# Designing a minibinder against colicin immunity protein

Target, colicin immunity protein: MSATLLDLAKSFIDGKISAPAFSDIYIDLWRMERDSGAIQNDEPHLSECLSSIFCAADMYCADDEAREEYEFNDVQLKNEILSIIDRCL

Starting design, a 91-residue minibinder: SPREEAEAKLLELAEKVKENPKAAERFKKIALFALENFAPPSVKKLVEEARNNAEEAVKLMAEYVPLEHVEGMIGMMEKLVELLEEAKAKQ

Every structure and binding effect described here is computed, not measured, and any of them may be wrong.

## 1. F33L and L84E

Variant F33L, L84E: predicted affinity loss, and a large one. The parent sequence, here the starting design, stays as it is. Binder Phe33, on helix 2, packs against the target's Trp30, Ser51, Phe54 and Cys55. Binder Leu84, on helix 5, rests on the target's Glu69 and Tyr70. With both swaps in, the model no longer settles on a dependable placement. Leucine gives up an aromatic ring, and glutamate brings negative charge close to the target's Glu69. Either could plausibly hurt, and this design cannot separate them.

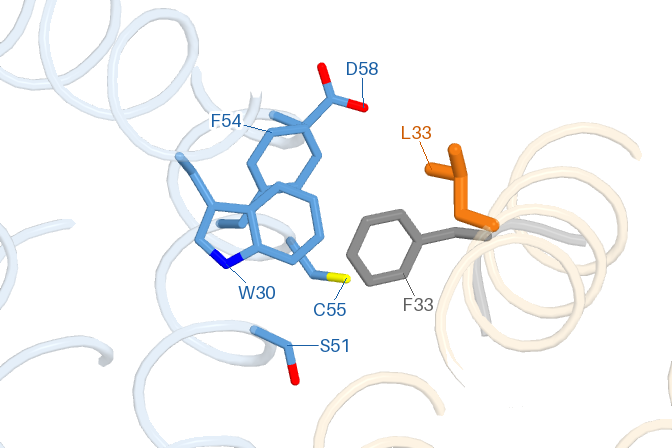
The binder swap F33L, old side chain in gray and new one in orange, laid onto the parent pose near the target's Trp30, Ser51, Phe54, Cys55 and Asp58 in blue. Only one of the repeated predictions is pictured each time, with dashes for its possible hydrogen bonds; a bond that most other predictions lack is treated as absent in the text.

## 2. N20V and K29R

Here is the call for N20V with K29R: predicted binding is flat. Neither swap is carried forward. Binder Asn20, in the loop before helix 2, hydrogen-bonds to the target's Glu69, and valine loses that contact. Binder Lys29, on helix 2, forms a salt bridge with the target's Asp58, and arginine forms it too. The likely reason position 29 tolerates the swap is that both side chains are positively charged. The lost hydrogen bond at position 20 appears to cost little, at least in this pairing.

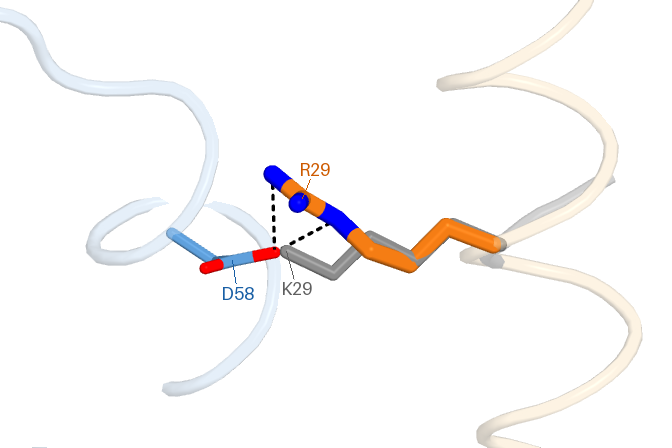
The binder swap K29R beside the target's Asp58.

## 3. E12R and A34L

The variant E12R, A34L behaves, in the predictions, as a severely compromised binder. The parent sequence is kept. Neither original residue has a steady contact with the target: Glu12 is on helix 1 and Ala34 on helix 2. Even so, the modelled complex loses its defined arrangement. The contacts do not explain this. One possibility is that the reversed charge or the bulkier leucine disturbs the binder's own packing, but that remains a guess.

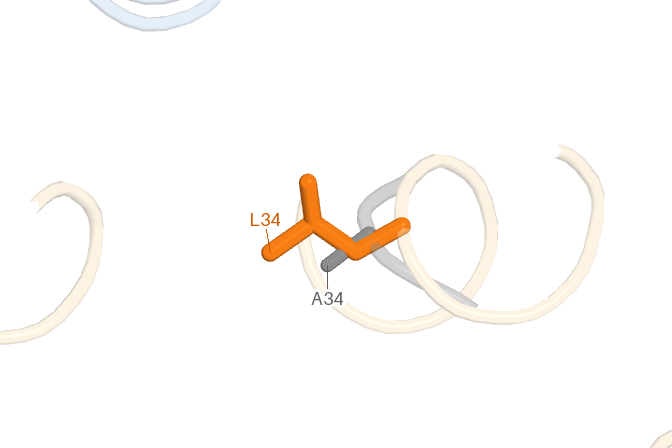
The binder swap A34L laid onto the parent pose, with no target residue close enough to be drawn.

## 4. L84A and A87L

Against the target, L84A with A87L makes for a much worse binder, by prediction. Both swaps are dropped. They sit near the end of helix 5, where binder Leu84 packs on the target's Glu69 and Tyr70, and binder Ala87 packs on Glu69. The pair moves bulk from one position to the other, and the model finds no reliable pose. Alanine offers less nonpolar surface to Tyr70, which may contribute. The larger side chain at 87 may matter as well, and the two effects stay tangled.

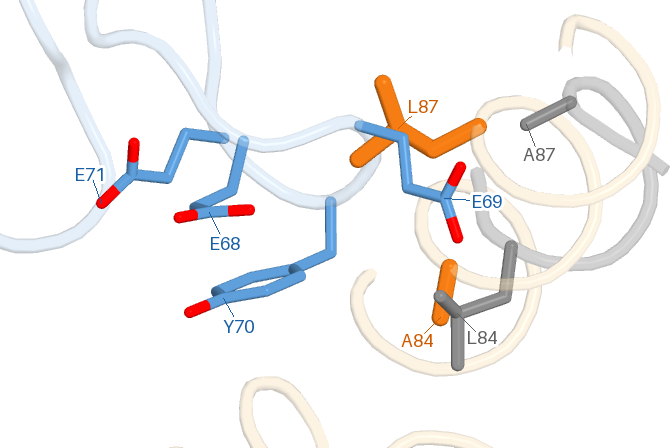
The binder swaps L84A and A87L laid onto the parent pose near the target's Glu68, Glu69, Tyr70 and Glu71.

## 5. F38I and H69Y

Variant F38I, H69Y: predicted affinity loss, again large. The parent sequence is unchanged. Binder Phe38, on helix 2, packs on the target's Trp30 and Ser51. Binder His69, on helix 5, hydrogen-bonds to the target's Ser47 and Ser51 and packs on Ser47 and Glu48. After the swaps, no trustworthy interface is predicted. Isoleucine removes an aromatic ring next to Trp30, while tyrosine is larger than histidine. Either change could be responsible.

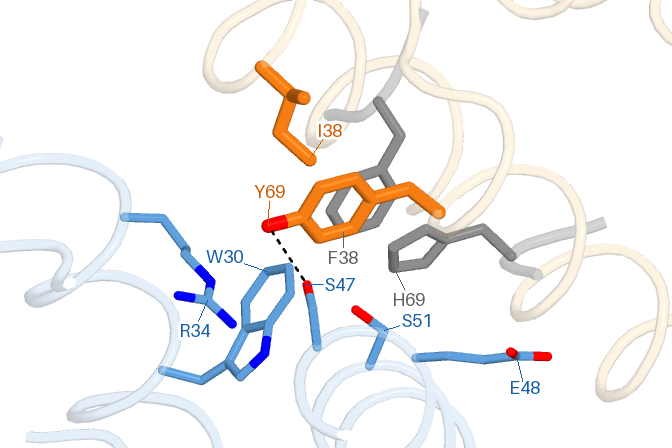
The binder swaps F38I and H69Y near the target's Trp30, Arg34, Ser47, Glu48 and Ser51.

## 6. N37W and K79F

Here is the call for N37W with K79F: predicted binding is sharply down. The parent sequence goes forward without them. Binder Asn37, on helix 2, packs on the target's Trp30 and hydrogen-bonds to its Arg34. Binder Lys79, on helix 5, packs on the target's Phe72. More aromatic surface might seem welcome beside Trp30 and Phe72, yet the model cannot place this design with confidence. Tryptophan is much bulkier than asparagine and may not fit, though the swap at 79 could share the blame.

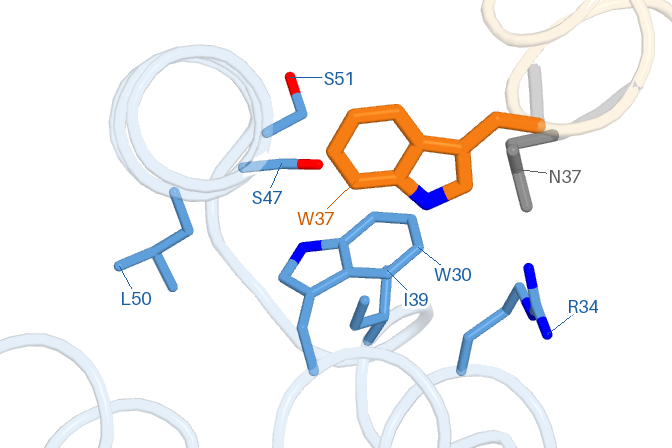
The binder swap N37W laid onto the parent pose near the target's Trp30, Arg34, Ile39, Ser47, Leu50 and Ser51.

## 7. R26L

The variant R26L behaves, by prediction, as a badly compromised binder, and the parent sequence holds. Binder Arg26 is a busy residue on helix 2. It forms a salt bridge with the target's Asp58, hydrogen-bonds to that residue's backbone, and packs on Met59 and Tyr70. With leucine, the predicted pose becomes unreliable. Leucine can offer nonpolar contact but has no charge to pair with Asp58, which probably accounts for much of the loss. As a single swap, this result belongs to position 26 alone.

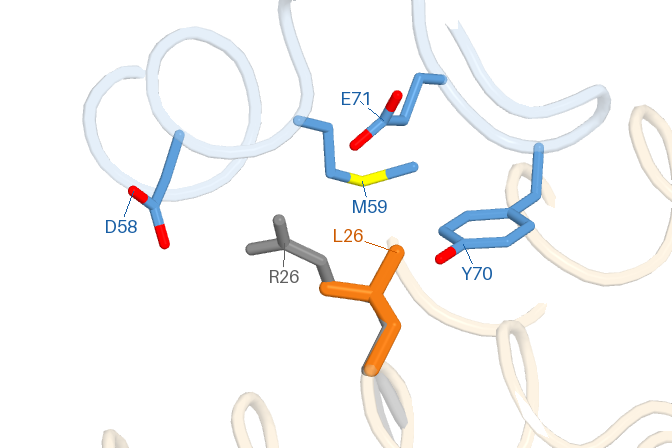
The binder swap R26L laid onto the parent pose near the target's Asp58, Met59, Tyr70 and Glu71.

## 8. E25K

Against the target, E25K makes for an essentially unchanged binder, as predicted. It is not carried forward. Binder position 25, on helix 2, has no steady target contact with either glutamate or lysine, which fits the flat result. One change appears elsewhere: binder Asn37 loses its hydrogen bond to the target's Arg34. Since predicted binding holds anyway, that hydrogen bond does not look decisive by itself.

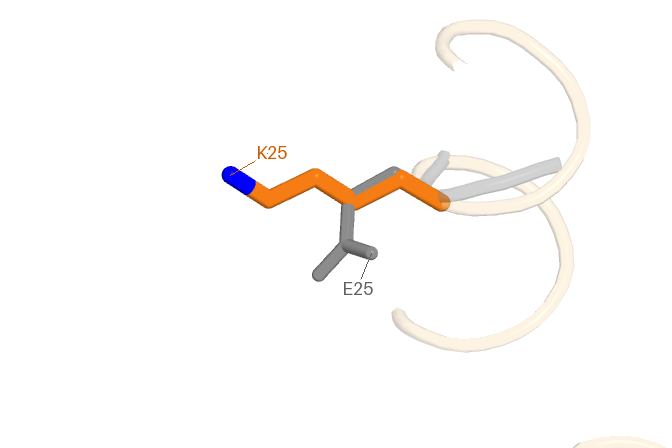
The binder swap E25K, with no target residue close enough to be drawn.

## 9. R26M

Variant R26M: predicted affinity loss, large once more. The parent sequence keeps its arginine. Methionine is long and flexible, so it comes closer to arginine's reach than leucine does, but it is also uncharged. The model again fails to give a dependable pose. The result fits the idea that position 26 needs positive charge facing the target's Asp58, and that length and nonpolar surface do not replace it.

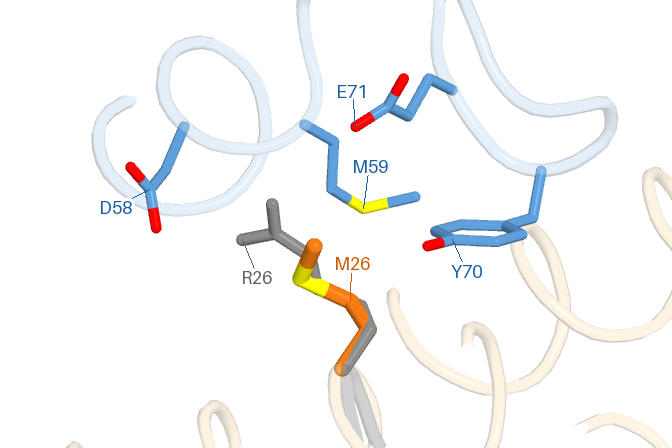
The binder swap R26M laid onto the parent pose near the target's Asp58, Met59, Tyr70 and Glu71.

## 10. M73I and K79V

Here is the call for M73I with K79V: predicted binding is far down. Both swaps are left behind. On helix 5, binder Met73 packs on the target's Ser52 and Cys55, and binder Lys79 packs on Phe72. Both replacements are nonpolar but shorter, and the interface is no longer modelled with confidence. Lost reach is a reasonable suspect at both positions. The design does not show which one matters more.

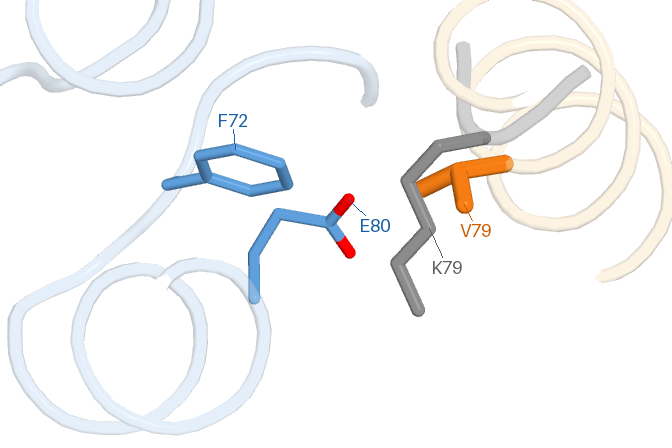
The binder swap K79V laid onto the parent pose near the target's Phe72 and Glu80.

## 11. R26A and L80Y

The variant R26A, L80Y behaves in the predictions as a heavily compromised binder. The parent sequence stands. Alanine removes the charge that binder Arg26 directs at the target's Asp58, along with most of the side chain. Binder Leu80, on helix 5, packs on the target's Tyr70, and tyrosine there is larger and more polar. No firm pose results. The loss of Arg26 would be enough to expect trouble, given R26L and R26M, so this design says little about L80Y.

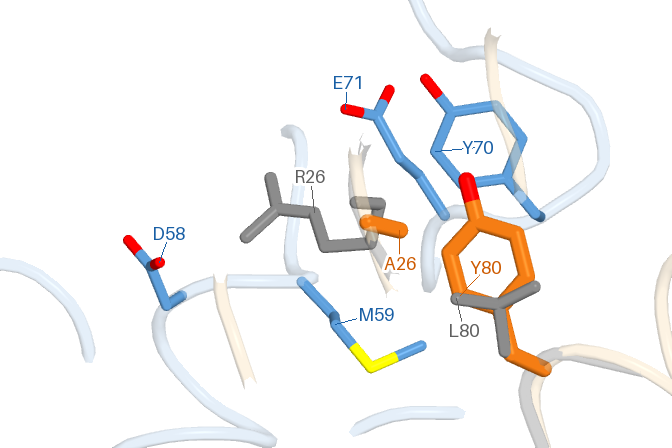
The binder swaps R26A and L80Y laid onto the parent pose near the target's Asp58, Met59, Tyr70 and Glu71.

## 12. E25K and L83R

Against the target, E25K with L83R makes for a much better binder, by prediction. Both swaps are carried forward into a new parent sequence. Binder Leu83, on helix 5, packed on the target's Tyr70 and Phe72. Arginine keeps that packing, and its side chain adds hydrogen bonds to the backbone of Glu69, Tyr70 and Glu71 and to Gln76. Nearby, binder Lys79 gains a salt bridge with the target's Glu80, and the backbone of binder Lys22 hydrogen-bonds to Tyr70. Position 25 still touches nothing steadily. As E25K alone was flat, L83R probably supplies most of the gain, its positive charge suiting this acidic stretch.

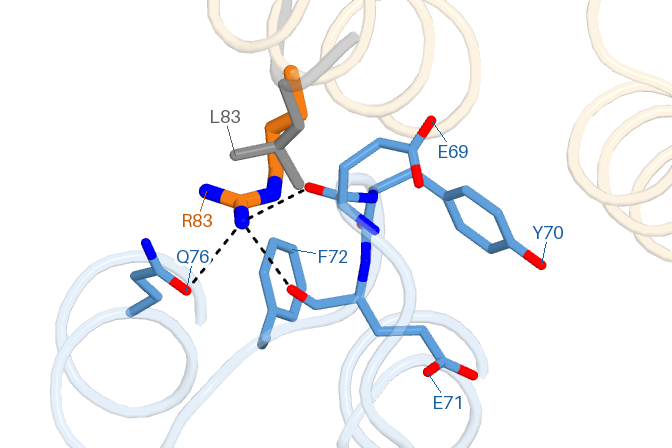
The binder swap L83R near the target's Glu69, Tyr70, Glu71, Phe72 and Gln76.

## 13. H69Q

Variant H69Q: predicted affinity parity with the new parent sequence, which keeps its histidine. Binder His69 now hydrogen-bonds to the target's Ser47 and packs on Ser47 and Glu48. Glutamine hydrogen-bonds to Ser47, including its backbone, and to Ser51, while still packing on Glu48. Against that, binder Glu68 no longer packs on Glu48, and binder Met73 shifts from Ser52 to Ser51. Both side chains are polar and can hydrogen-bond to serines, which probably explains the even result.

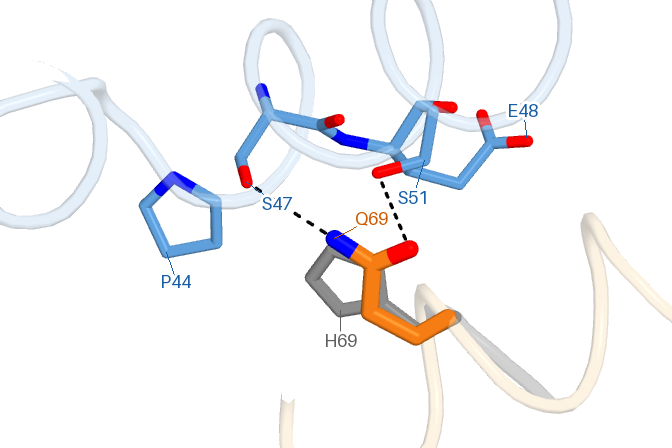
The binder swap H69Q near the target's Pro44, Ser47, Glu48 and Ser51.

## 14. N20S and G72A

Here is the call for N20S with G72A: predicted binding is far down. The parent sequence is retained. Serine at binder position 20 loses the hydrogen bond to the target's Glu69 and hardly reaches it. Binder Gly72, on helix 5, lies near the target's Glu48 and Ser52 with only marginal contact, and alanine does the same. Binder Arg26 even gains a salt bridge with the target's Glu71, while Leu84 stops packing on Tyr70. These modest shifts do not explain so large a drop.

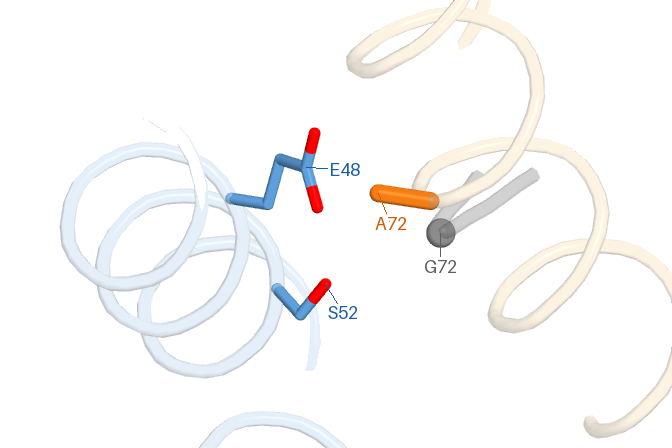
The binder swap G72A near the target's Glu48 and Ser52.

## 15. N20K

The variant N20K behaves, as predicted, like a binder equivalent to the parent sequence, and it is not adopted. Lysine gives up the hydrogen bond to the target's Glu69 and makes only slight contact, despite its opposite charge. Binder Lys22 also stops packing on the target's Tyr70. That binding holds regardless suggests, as N20V with K29R did, that the Asn20 hydrogen bond adds little.

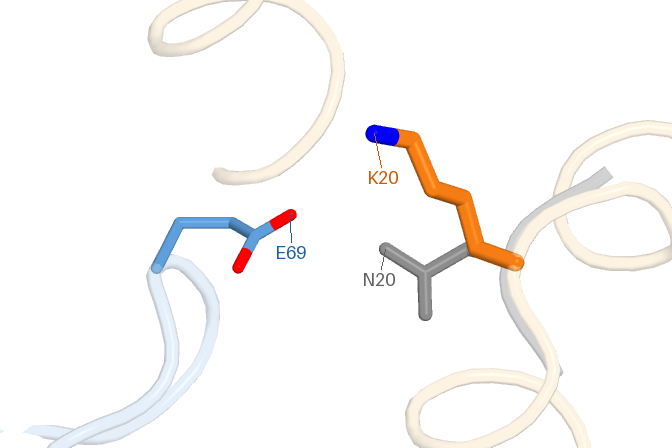
The binder swap N20K beside the target's Glu69.

## 16. N37D

Against the target, N37D makes for a much worse binder, by prediction. Asparagine stays in the parent sequence. The swap changes size very little but adds negative charge beside the target's Arg34, which on charge alone might be expected to help. Instead the model loses confidence in the whole pose. The contacts offer no clear reason. What the design does show, as a single swap, is that position 37 is sensitive even to a subtle change.

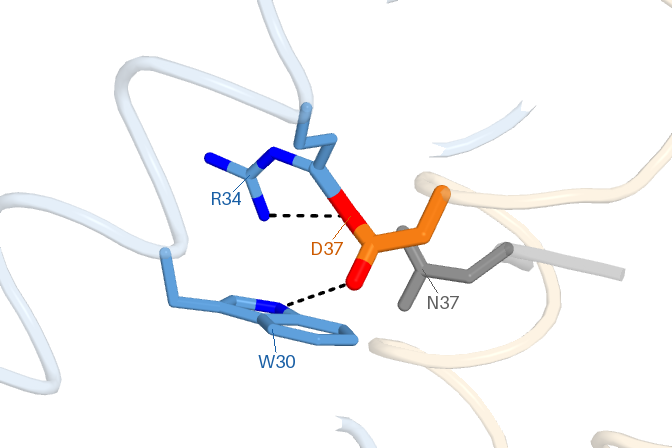
The binder swap N37D near the target's Trp30 and Arg34.

## 17. E68L

Variant E68L: predicted affinity gain, a plain one, and the swap joins the parent sequence. Binder position 68 opens helix 5 and packs on the target's Pro44, His45 and Glu48. Leucine packs on the same three residues, so the contact list does not change. What changes is the chemistry: a negative charge beside the target's Glu48 is replaced by a nonpolar side chain. Relief of that like-charge repulsion is a likely reason.

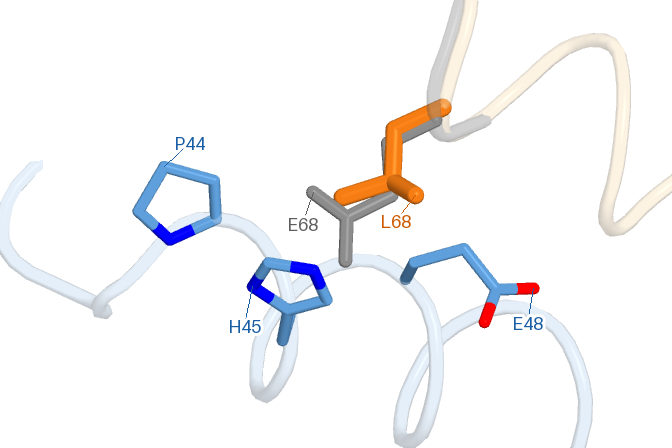
The binder swap E68L near the target's Pro44, His45 and Glu48.

## 18. G72E

Here is the call for G72E: predicted binding is sharply down, and glycine stays. Binder Gly72 sits close to the target's Glu48, Ser52 and Arg87 without firm contact. Glutamate leaves the model without a credible pose. A side chain this large probably has no room where the helix runs so near the target, and its charge would also sit close to Glu48.

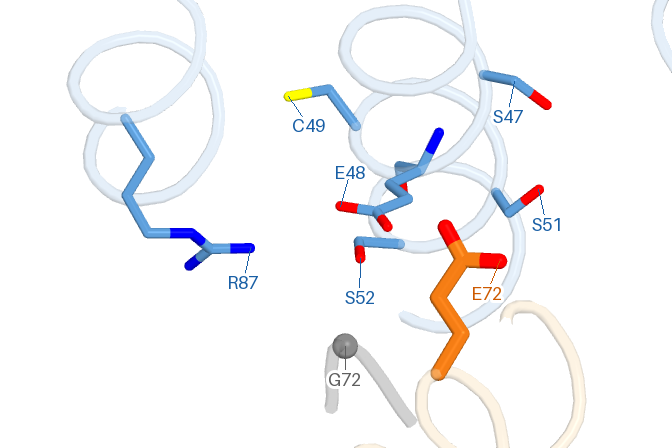
The binder swap G72E near the target's Ser47, Glu48, Cys49, Ser51, Ser52 and Arg87.

## The overall best

The best design by prediction is the parent sequence as it now stands, carrying E25K, L83R and E68L. It is predicted to bind far better than the starting design.

Final design: SPREEAEAKLLELAEKVKENPKAAKRFKKIALFALENFAPPSVKKLVEEARNNAEEAVKLMAEYVPLLHVEGMIGMMEKLVERLEEAKAKQ

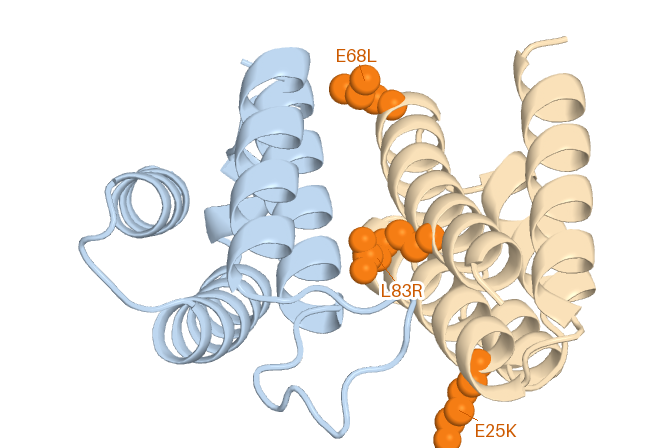
The whole final complex, target in pale blue and binder in pale orange, with the side chains that differ from the start as orange spheres.

## What this target wants from a binder

The predictions favor a positive charge facing the target's Asp58. Arginine at binder position 26 is the clearest case, since no uncharged replacement holds up, while position 29 accepts lysine or arginine. They also favor arginine at 83, which reaches the backbone around the target's Tyr70 and still packs on its rings.

Around the target's Trp30 and Phe54, the safer choice is to keep phenylalanine at 33 and 38, although each was changed only alongside another swap. Asparagine at 37 is worth keeping, for reasons the contacts leave open. On helix 5, a nonpolar side chain at 68 suits Pro44 and avoids the target's Glu48, and a polar one at 69 suits the serines. Keeping Met73, Lys79, Leu80 and Leu84 is prudent, but their individual worth is untested.

The predictions advise against side chains larger than glycine at 72, with the doubt that alanine was tried only together with N20S. They also advise against adding negative charge near Glu48 or Glu69. Positions 20 and 25 look forgiving, so they are poor places to seek large gains. Lack of target contact is no guarantee of freedom, though, as E12R with A34L shows.